# Designing a minibinder against the LeuA allosteric domain

A site made of an exposed strand edge, a sheet face and a neighbouring helix poses a mixed chemical problem. The edge offers backbone hydrogen bonds, the nonpolar side chains need covering, and the charged groups among them need either a partner or access to water.

The target is the allosteric (dimerisation) domain of an actinomycete 2-isopropylmalate synthase, LeuA, an enzyme of leucine biosynthesis. The binder has 84 residues. All structures and binding outcomes here are computed, and none comes from an experiment.

Target sequence: MRSDSKGSTTISAQMLVGGKPRTLTGVGNGPIDAFVHALRNEFKVVFDVKDYVEHALSQGSEAMAVAYIEGADAEGNVRWGVGTDPSTITASLRAVLCAFERQGVAG

Starting binder: FRHTLEVNIRLVSGGMVMNATIRTNGEGSIRQTFVDALDQMLEKISSEKRRERIREEYLRRFDEAFENGDDEAVIAMIIDAASQ

The two are predicted to dock like this:
Amino acid sequence: MRSDSKGSTTISAQMLVGGKPRTLTGVGNGPIDAFVHALRNEFKVVFDVKDYVEHALSQGSEAMAVAYIEGADAEGNVRWGVGTDPSTITASLRAVLCAFERQGVAG
Amino acid sequence: FRHTLEVNIRLVSGGMVMNATIRTNGEGSIRQTFVDALDQMLEKISSEKRRERIREEYLRRFDEAFENGDDEAVIAMIIDAASQ
């Protein structure tokens, strides 16, 4: 059965890990889901997003999005990540990476 | 991930393409997010002396919660400061 990608999101991320370039790919029902799948696929780990919170932070003429991700590992240990950016999507992806990094999974 | 990393993201959804660059520290720092929210909150206080006193107290409390690994307290403090 061919999956119709209506509403599907694909992410391709390029990152340096230990000085070596790596390409991460993932597909999900939105940017967060796709990025989480990309991280899981590349690092072969459990990373479960339990909650997502977002609000604006205004400063002068600029509006910033702040995103919070509650991430859990295979043992159920929770670490939150926080991300900021004018773009809601970018703030969310930063929060995902922050939570993932704080789990210590990749290193 | 304990090293500074730059992640270049290409995201495709419904024929739309978005590119983003994110970093694993500095820009995503939890403490820096609190500092930004706190400084925004403090702009509403006209007394420079009062602003500095409050800032020092909030940072001390934040740093204690963060060192203790109390993520729920840390997140709550950021959200509270940002909502002021």

Every replacement is in the binder. Each mutant is built on, and compared with, the current lead, meaning the best design up to that point.

## The N-terminus and first strand

With His3Arg, the predicted association of the binder with the target seems to hold. The histidine, in the N-terminal loop, has no lasting contact, and arginine only brushes target Glu101, Gly104, Ala106 and Gly107. No salt bridge to the glutamate appears, which may be why the added charge earns nothing. The starting design remains the current lead.

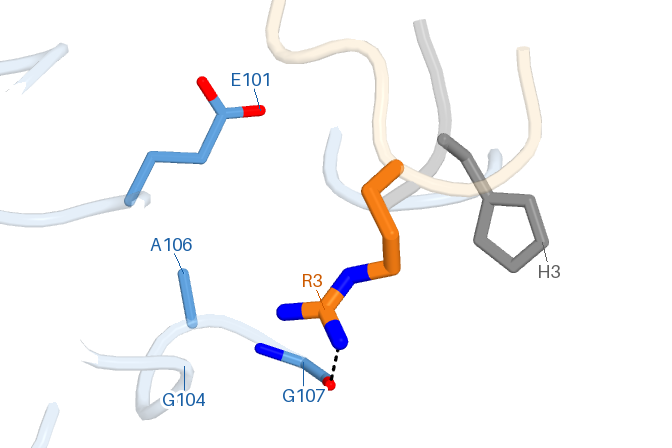
His3Arg beside target Glu101, Gly104, Ala106 and Gly107, with the old side chain gray, the new one orange and target residues blue. These views use one predicted model apiece and draw its polar contacts as dashes; the discussion ignores those that don't recur across predictions.

The sequence containing Val7Ala is predicted to bind with about the same tightness. Valine in the first strand rests against target Met15 and Leu97, while alanine reaches only Met15. The Leu97 contact appears dispensable here, but the replacement brings no gain and is not kept.

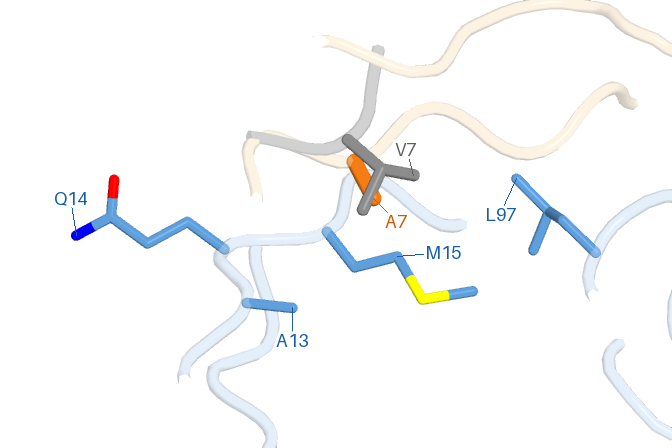
Val7Ala with target Ala13, Gln14, Met15 and Leu97.

## The strands and helices together

The Glu6Leu/Ser13Leu/Thr21Glu/Ile78Glu mutant is predicted to bind far less tightly than the current lead. It cannot be placed reliably on the target, so only the old contacts offer clues. Binder Glu6 and Thr21 are marginal to the interface, but Ser13 hydrogen-bonds to target Thr9, and Ile78 in the third helix lies against target Tyr68. Leucine cannot make that side-chain bond, and glutamate puts a charge where a nonpolar group meets a ring. Either could contribute.

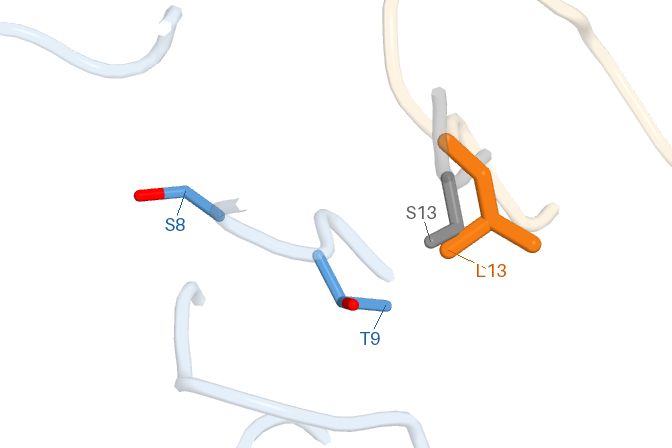
Ser13Leu with target Ser8 and Thr9.

The Phe1Leu/Ile9Phe/Thr33Asn/Glu43Ser replacements reduce predicted affinity, and the binder shifts on the target. Leu1 meets target Gly107 in place of Glu101 and Ala106. In the first strand, Phe9 keeps target Ile11 and Leu93 but trades Phe35 for Ile89. In the first helix, Asn33 adds hydrogen bonds to target Val82, Thr84 and Arg94, while Ser43 gives up a faint contact with Gln59. Elsewhere, binder Asp71 loses its hydrogen bond to target Trp80 and its salt bridge to Arg102. The new polar contacts apparently do not pay for the rearrangement.

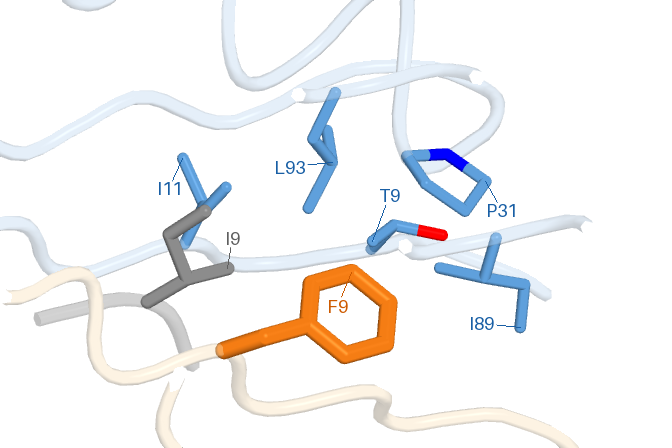
Ile9Phe with target Thr9, Ile11, Pro31, Ile89 and Leu93, the old binder laid onto the new pose.

With Glu27Pro/Arg61Glu/Ile75Phe/Gln84Asn, the modelled association deteriorates sharply. Of these positions only 75 touches the target, where phenylalanine keeps isoleucine's contacts with Tyr68 and Trp80 and adds Gly81. Binder Asp71 stops resting against Trp80, but the contacts hardly explain so large a drop. Proline in the first helix or the charge reversal in the second may disturb the binder's own fold.

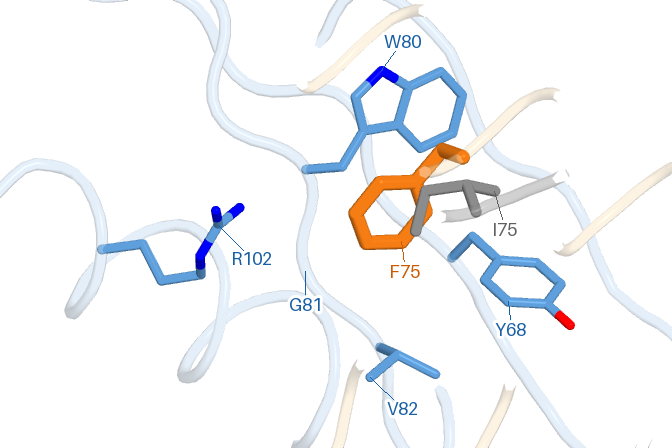
Ile75Phe with target Tyr68, Trp80, Gly81, Val82 and Arg102.

The sequence containing Phe1Leu/Gln40Asp/Ile78Val/Ala82Pro is predicted to bind far more loosely, with no dependable binding arrangement. In the current lead, Phe1 touches target Glu101 and Ala106, Gln40 hydrogen-bonds to the backbone of target Ser58, Ile78 meets target Tyr68, and Ala82 grazes target His55 and Leu57. The first three replacements shrink contacting side chains, and the fourth puts proline in a helix. Their effects cannot be separated.

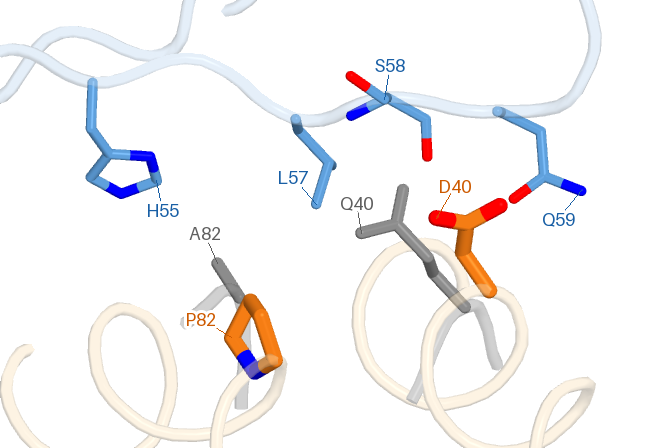
Gln40Asp and Ala82Pro near target His55, Leu57, Ser58 and Gln59, the mutant laid onto the earlier design's pose.

The Val12Asn/Ser13Asn/Thr24His mutant is also computed to bind far less tightly, and its position on the target is uncertain. Binder Val12 normally pairs its backbone with target Thr10, Ser13 bonds to target Thr9, and Thr24 in the second strand touches target Leu97. Valine and threonine favor strands and asparagine much less so, so weakened strand pairing is one possible cause.

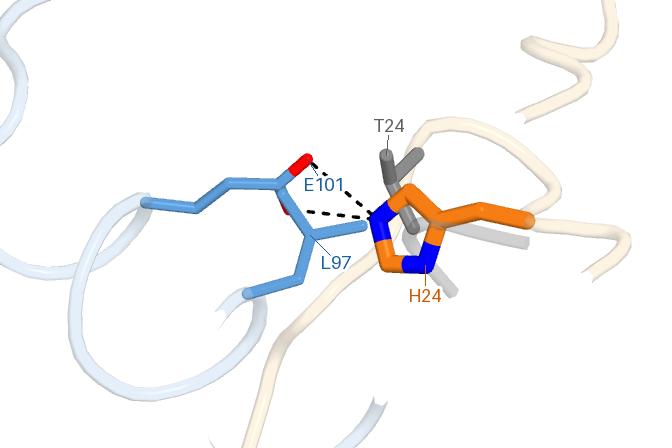
Thr24His with target Leu97 and Glu101.

## The helices against the target's sheet and helix

The Asp36Val replacement is about neutral for predicted affinity. Aspartate in the first helix only skims target Leu57, and valine makes a firmer nonpolar contact with it. The chemistry looks suitable but gives no clear benefit in this setting, so the current lead is unchanged.

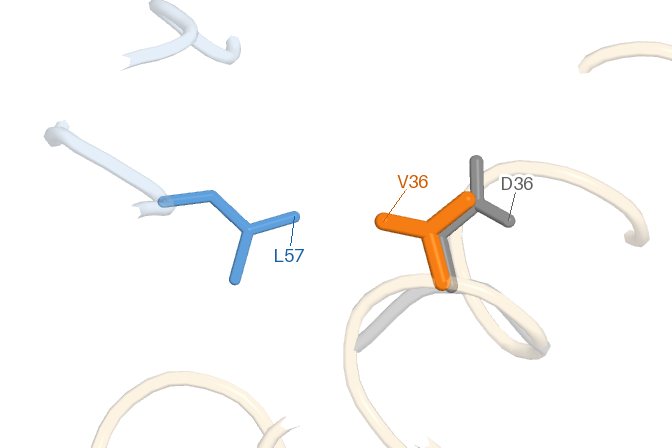
Asp36Val with target Leu57.

With Gly26Ala/Glu43Gln/Ile75Leu, the predicted association improves. Glycine at the start of the first helix has no stable contact, whereas alanine sits against target Cys98, Glu101 and Arg102 and forms a backbone hydrogen bond to Glu101. Gln43 loses the faint touch on target Gln59, and Leu75 keeps target Trp80 but leaves Tyr68. Binder Ser29 and Asp36 gain hydrogen bonds to target Val82 and Thr84, respectively, while binder Asp71 loses its bond to Trp80.

Alanine could both steady the helix and fill a small space, although its share of the gain is not isolated. This mutant becomes the current lead.

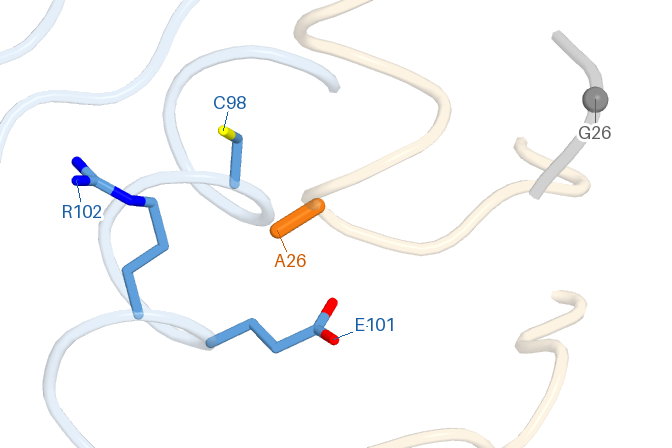
Gly26Ala with target Cys98, Glu101 and Arg102, the old binder laid onto the new pose.

The sequence containing Ala20Ile/Ser29Glu/Asp71Tyr/Ala82Leu is predicted to bind more tightly. Ile20, in the second strand, meets target Thr90 as alanine did. Glu29 gives up serine's contacts with target Val82 and Cys98, but touches Gly83, hydrogen-bonds to the Thr84 backbone and forms a salt bridge with Arg94. In the third helix, Tyr71 exchanges aspartate's salt bridge for a broad side chain lying against target Trp80 and Arg102. Leu82 covers target His55, Leu57 and Val66, a patch that alanine scarcely reaches.

Charge pairing and fuller nonpolar coverage may both help. All four replacements pass into the current lead.

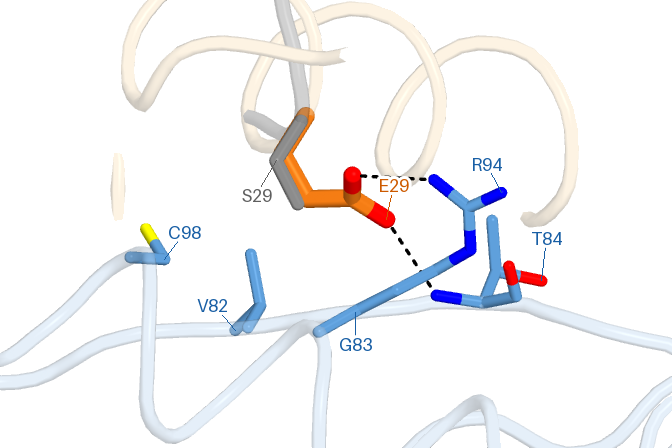
Ser29Glu with target Val82, Gly83, Thr84, Arg94 and Cys98.

## The turn into the first helix

The Ile20Leu/Asn25Pro/Ile30Met mutant is predicted to bind far less tightly than the current lead. Leu20 meets target Leu93 instead of Thr90, and Pro25 touches target Cys98 where the loop asparagine only brushed Glu101. Ile30 nestles among target Trp80, Val82 and Cys98, but methionine keeps just a trace of the Val82 contact. Binder Ala26 also loses Cys98 and Glu101, including its hydrogen bond. The start of the helix seems to be unseated, and new contacts from binder His3 and Leu5 do not compensate.

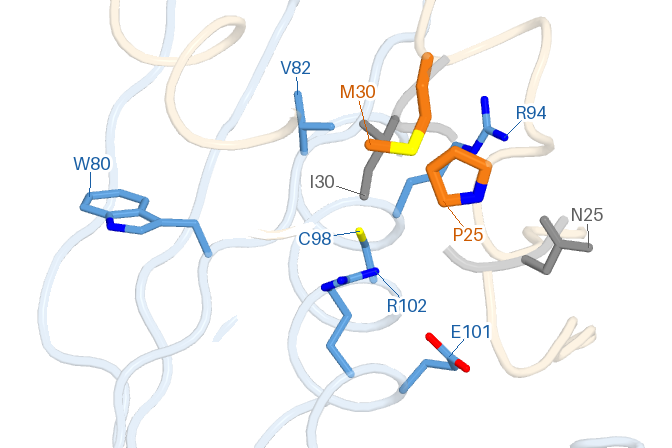
Ile30Met and Asn25Pro with target Trp80, Val82, Arg94, Cys98, Glu101 and Arg102.

Ala26Pro alone greatly reduces predicted affinity, leaving no trustworthy model of the complex. Alanine fits against target Cys98, Glu101 and Arg102 and bonds to Glu101 through its backbone. Proline has no amide hydrogen and restricts backbone geometry, so it probably cannot preserve this arrangement.

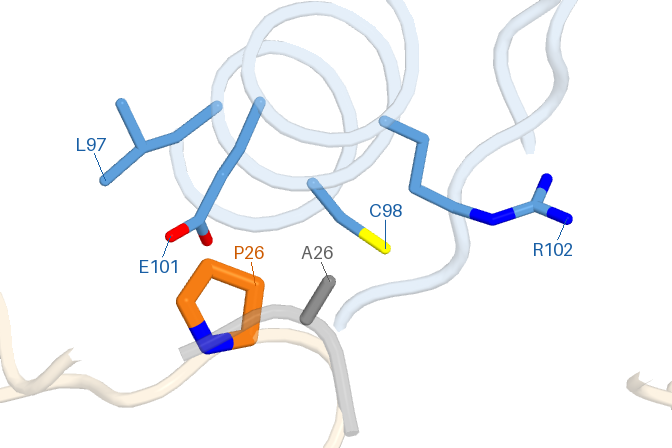
Ala26Pro with target Leu97, Cys98, Glu101 and Arg102.

## The middle of the first helix and the first strand

With Asp36Val, now made on the current lead, the predicted association improves. Here aspartate hydrogen-bonds to target Thr84, and valine replaces that bond with close contacts to Met64 and Thr84. Binder Thr24, Gln32 and Thr33 gain contacts with target Leu97, Thr84 and Val66, respectively.

The same replacement was neutral on the starting design, where valine met Leu57. The intervening changes appear to have brought position 36 to a spot where a compact nonpolar group is more useful. This mutant becomes the current lead.

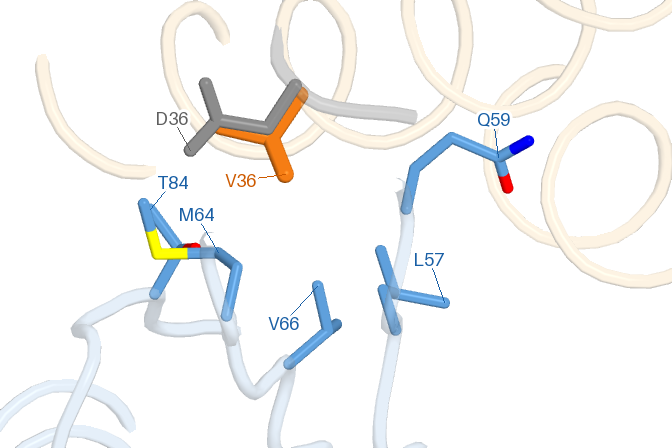
Asp36Val with target Leu57, Gln59, Met64, Val66 and Thr84.

The sequence containing Leu5Ile/Leu11Ile/Gln32Arg is predicted to bind about as tightly. In the first strand, Ile5 firms up leucine's weak contacts with target Val17 and Leu97 and adds Met15. Binder Ile11 keeps the target's Ile11 and Pro31 but loses Thr9. Arg32 retains glutamine's contact with target Thr84 and bonds to its backbone, yet brings a positive charge near target Arg94. Binder Val7 and Val36 also lose target Leu97 and Met64, respectively. Gains and losses may cancel, and the mutant is not adopted.

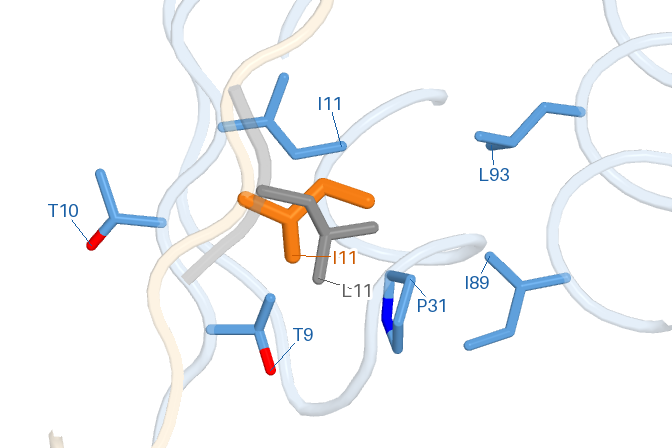
Leu11Ile with target Thr9, Thr10, Ile11, Pro31, Ile89 and Leu93.

## Around the target's C-terminal helix

The Arg23Glu/Ala26Pro/Ile30Met mutant is computed to bind far less tightly than the current lead. Position 23 only grazes target Arg94 with either charge. Pro26 touches target Cys98 and Glu101 but lacks alanine's hydrogen bond and its Arg102 contact. Met30 keeps target Trp80 and Val82 while trading Cys98 for Arg102, and binder Glu6 loses its strand pairing with target Leu16. The result agrees with the cost of Ala26Pro alone, though the other replacements may add to it.

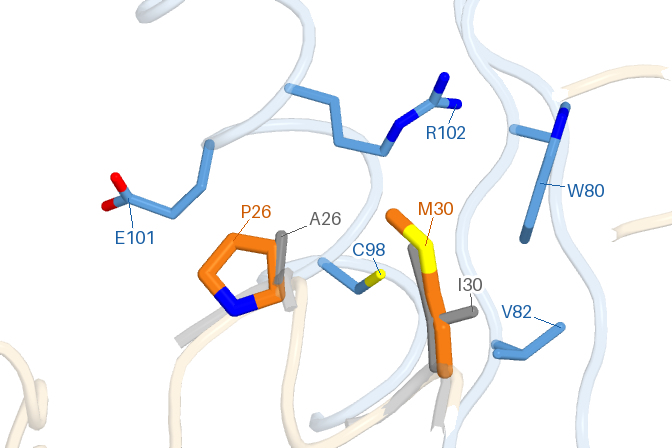
Ile30Met and Ala26Pro with target Trp80, Val82, Cys98, Glu101 and Arg102.

The Val7Ala/Val12Ile/Ala26Tyr replacements reduce predicted affinity. Val7 now lies against target Met15, Phe35 and Leu97, and alanine keeps only faint contacts in that area. Ile12 preserves the backbone pairing with target Thr10, and Tyr26 preserves alanine's partners and hydrogen bond. Binder Ile22, Thr24 and Gln32 lose target Thr90, Leu97 and Thr84, respectively. Tyrosine's bulk may displace its neighbours, or Val7 may matter more than it did in the starting design.

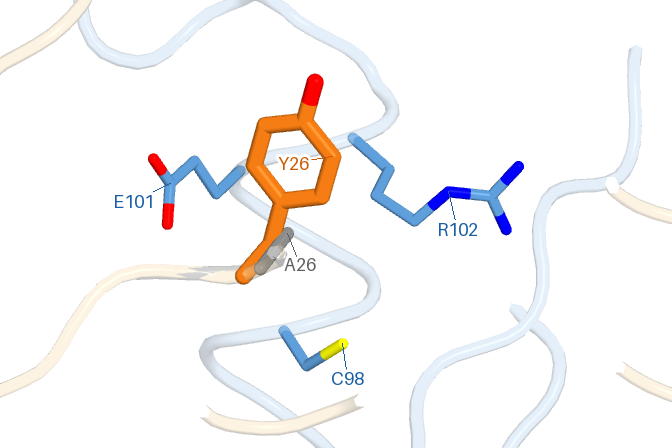
Ala26Tyr with target Cys98, Glu101 and Arg102.

## The rim and the helix contacts

With His3Arg/Asn8Glu/Gln40Asn, the modelled association seems to hold. Arg3 again only brushes target Glu101. Glu8 pairs with target Gln14 through the backbone just as asparagine does, which suggests that the side chain matters little. Asn40 keeps glutamine's contact with target Leu57. Binder Gln43 gains a hydrogen bond to target Gly60, while binder Ala26 loses target Arg102. The current lead stays.

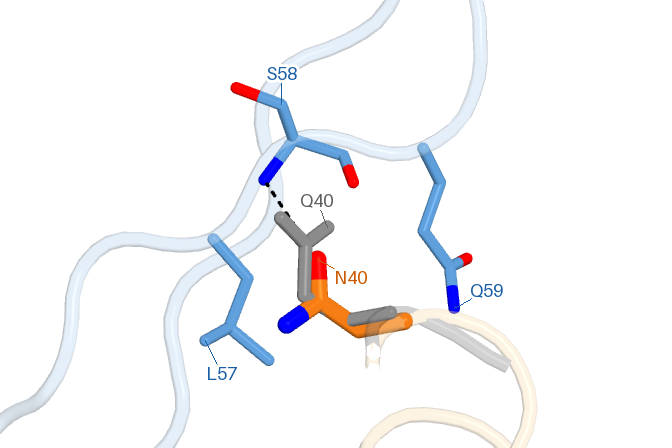
Gln40Asn with target Leu57, Ser58 and Gln59.

The sequence containing Arg2Lys/Ala26Ser/Glu29Val/Tyr71Asp is predicted to bind far more loosely. Lys2 gains only a slight touch on target Glu101, and Ser26 reproduces alanine's contacts. Val29 meets target Cys98 but forfeits glutamate's salt bridge to Arg94 and hydrogen bond to Thr84. Asp71 hydrogen-bonds to target Trp80 and restores the Arg102 salt bridge, at the price of the aromatic ring. The changes at 29 and 71 are plausible causes, but neither is tested alone.

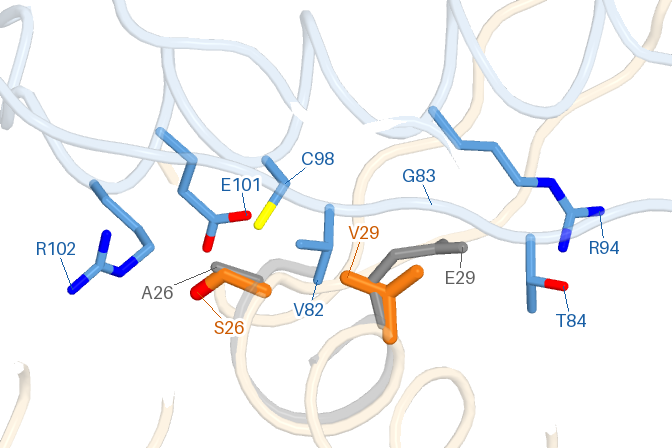
Ala26Ser and Glu29Val with target Val82, Gly83, Thr84, Arg94, Cys98, Glu101 and Arg102.

## The final design and what the target favors

The best design carries Ala20Ile/Gly26Ala/Ser29Glu/Asp36Val/Glu43Gln/Asp71Tyr/Ile75Leu/Ala82Leu. It is predicted to bind far more tightly than the start, with a confidently modelled interface.

Final binder: FRHTLEVNIRLVSGGMVMNITIRTNAEGEIRQTFVVALDQMLQKISSEKRRERIREEYLRRFDEAFENGDYEAVLAMIIDALSQ

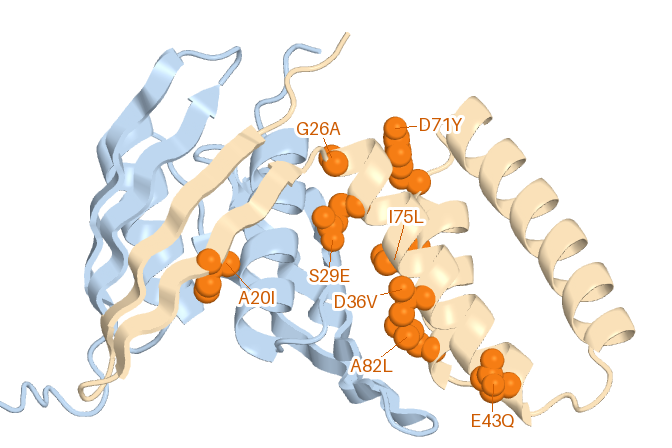
The final complex, with the target pale blue, the binder pale orange and the side chains that differ from the start as orange spheres.

The predictions favor a binder strand paired along the target's edge, with positions 6, 8, 10 and 12 bonding through the backbone to target Leu16, Gln14, Ser12 and Thr10, and Ser13 bonding to target Thr9. Aliphatic side chains at binder 7, 9 and 11 cover target Ile11, Met15, Pro31 and Phe35. Those at 18, 20 and 22 follow the target helix from Ile89 to Leu97.

In the first helix, the favored pattern is alanine at 26 with its backbone bonded to target Glu101, glutamate at 29 facing target Arg94, isoleucine at 30 against target Trp80, Val82 and Cys98, and valine at 36 against target Met64 and Thr84. In the third helix, it is tyrosine at 71 on target Trp80 and Arg102, leucine at 75 on target Tyr68 and Trp80, and leucine at 82 on target His55, Leu57 and Val66. Among these replacements, only Asp36Val shows a predicted benefit by itself, and only after other changes.

The clearest thing to avoid is proline at binder 26. Prolines at 25, 27 and 82, methionine at 30, and replacements of Ser13 or Ile78 occur only in combinations predicted to bind much more weakly, so they warrant caution without individual blame. An extra hydrogen bond or a charge at the rim is not enough in itself, and the predictions favor keeping the paired strand and the start of the first helix seated together.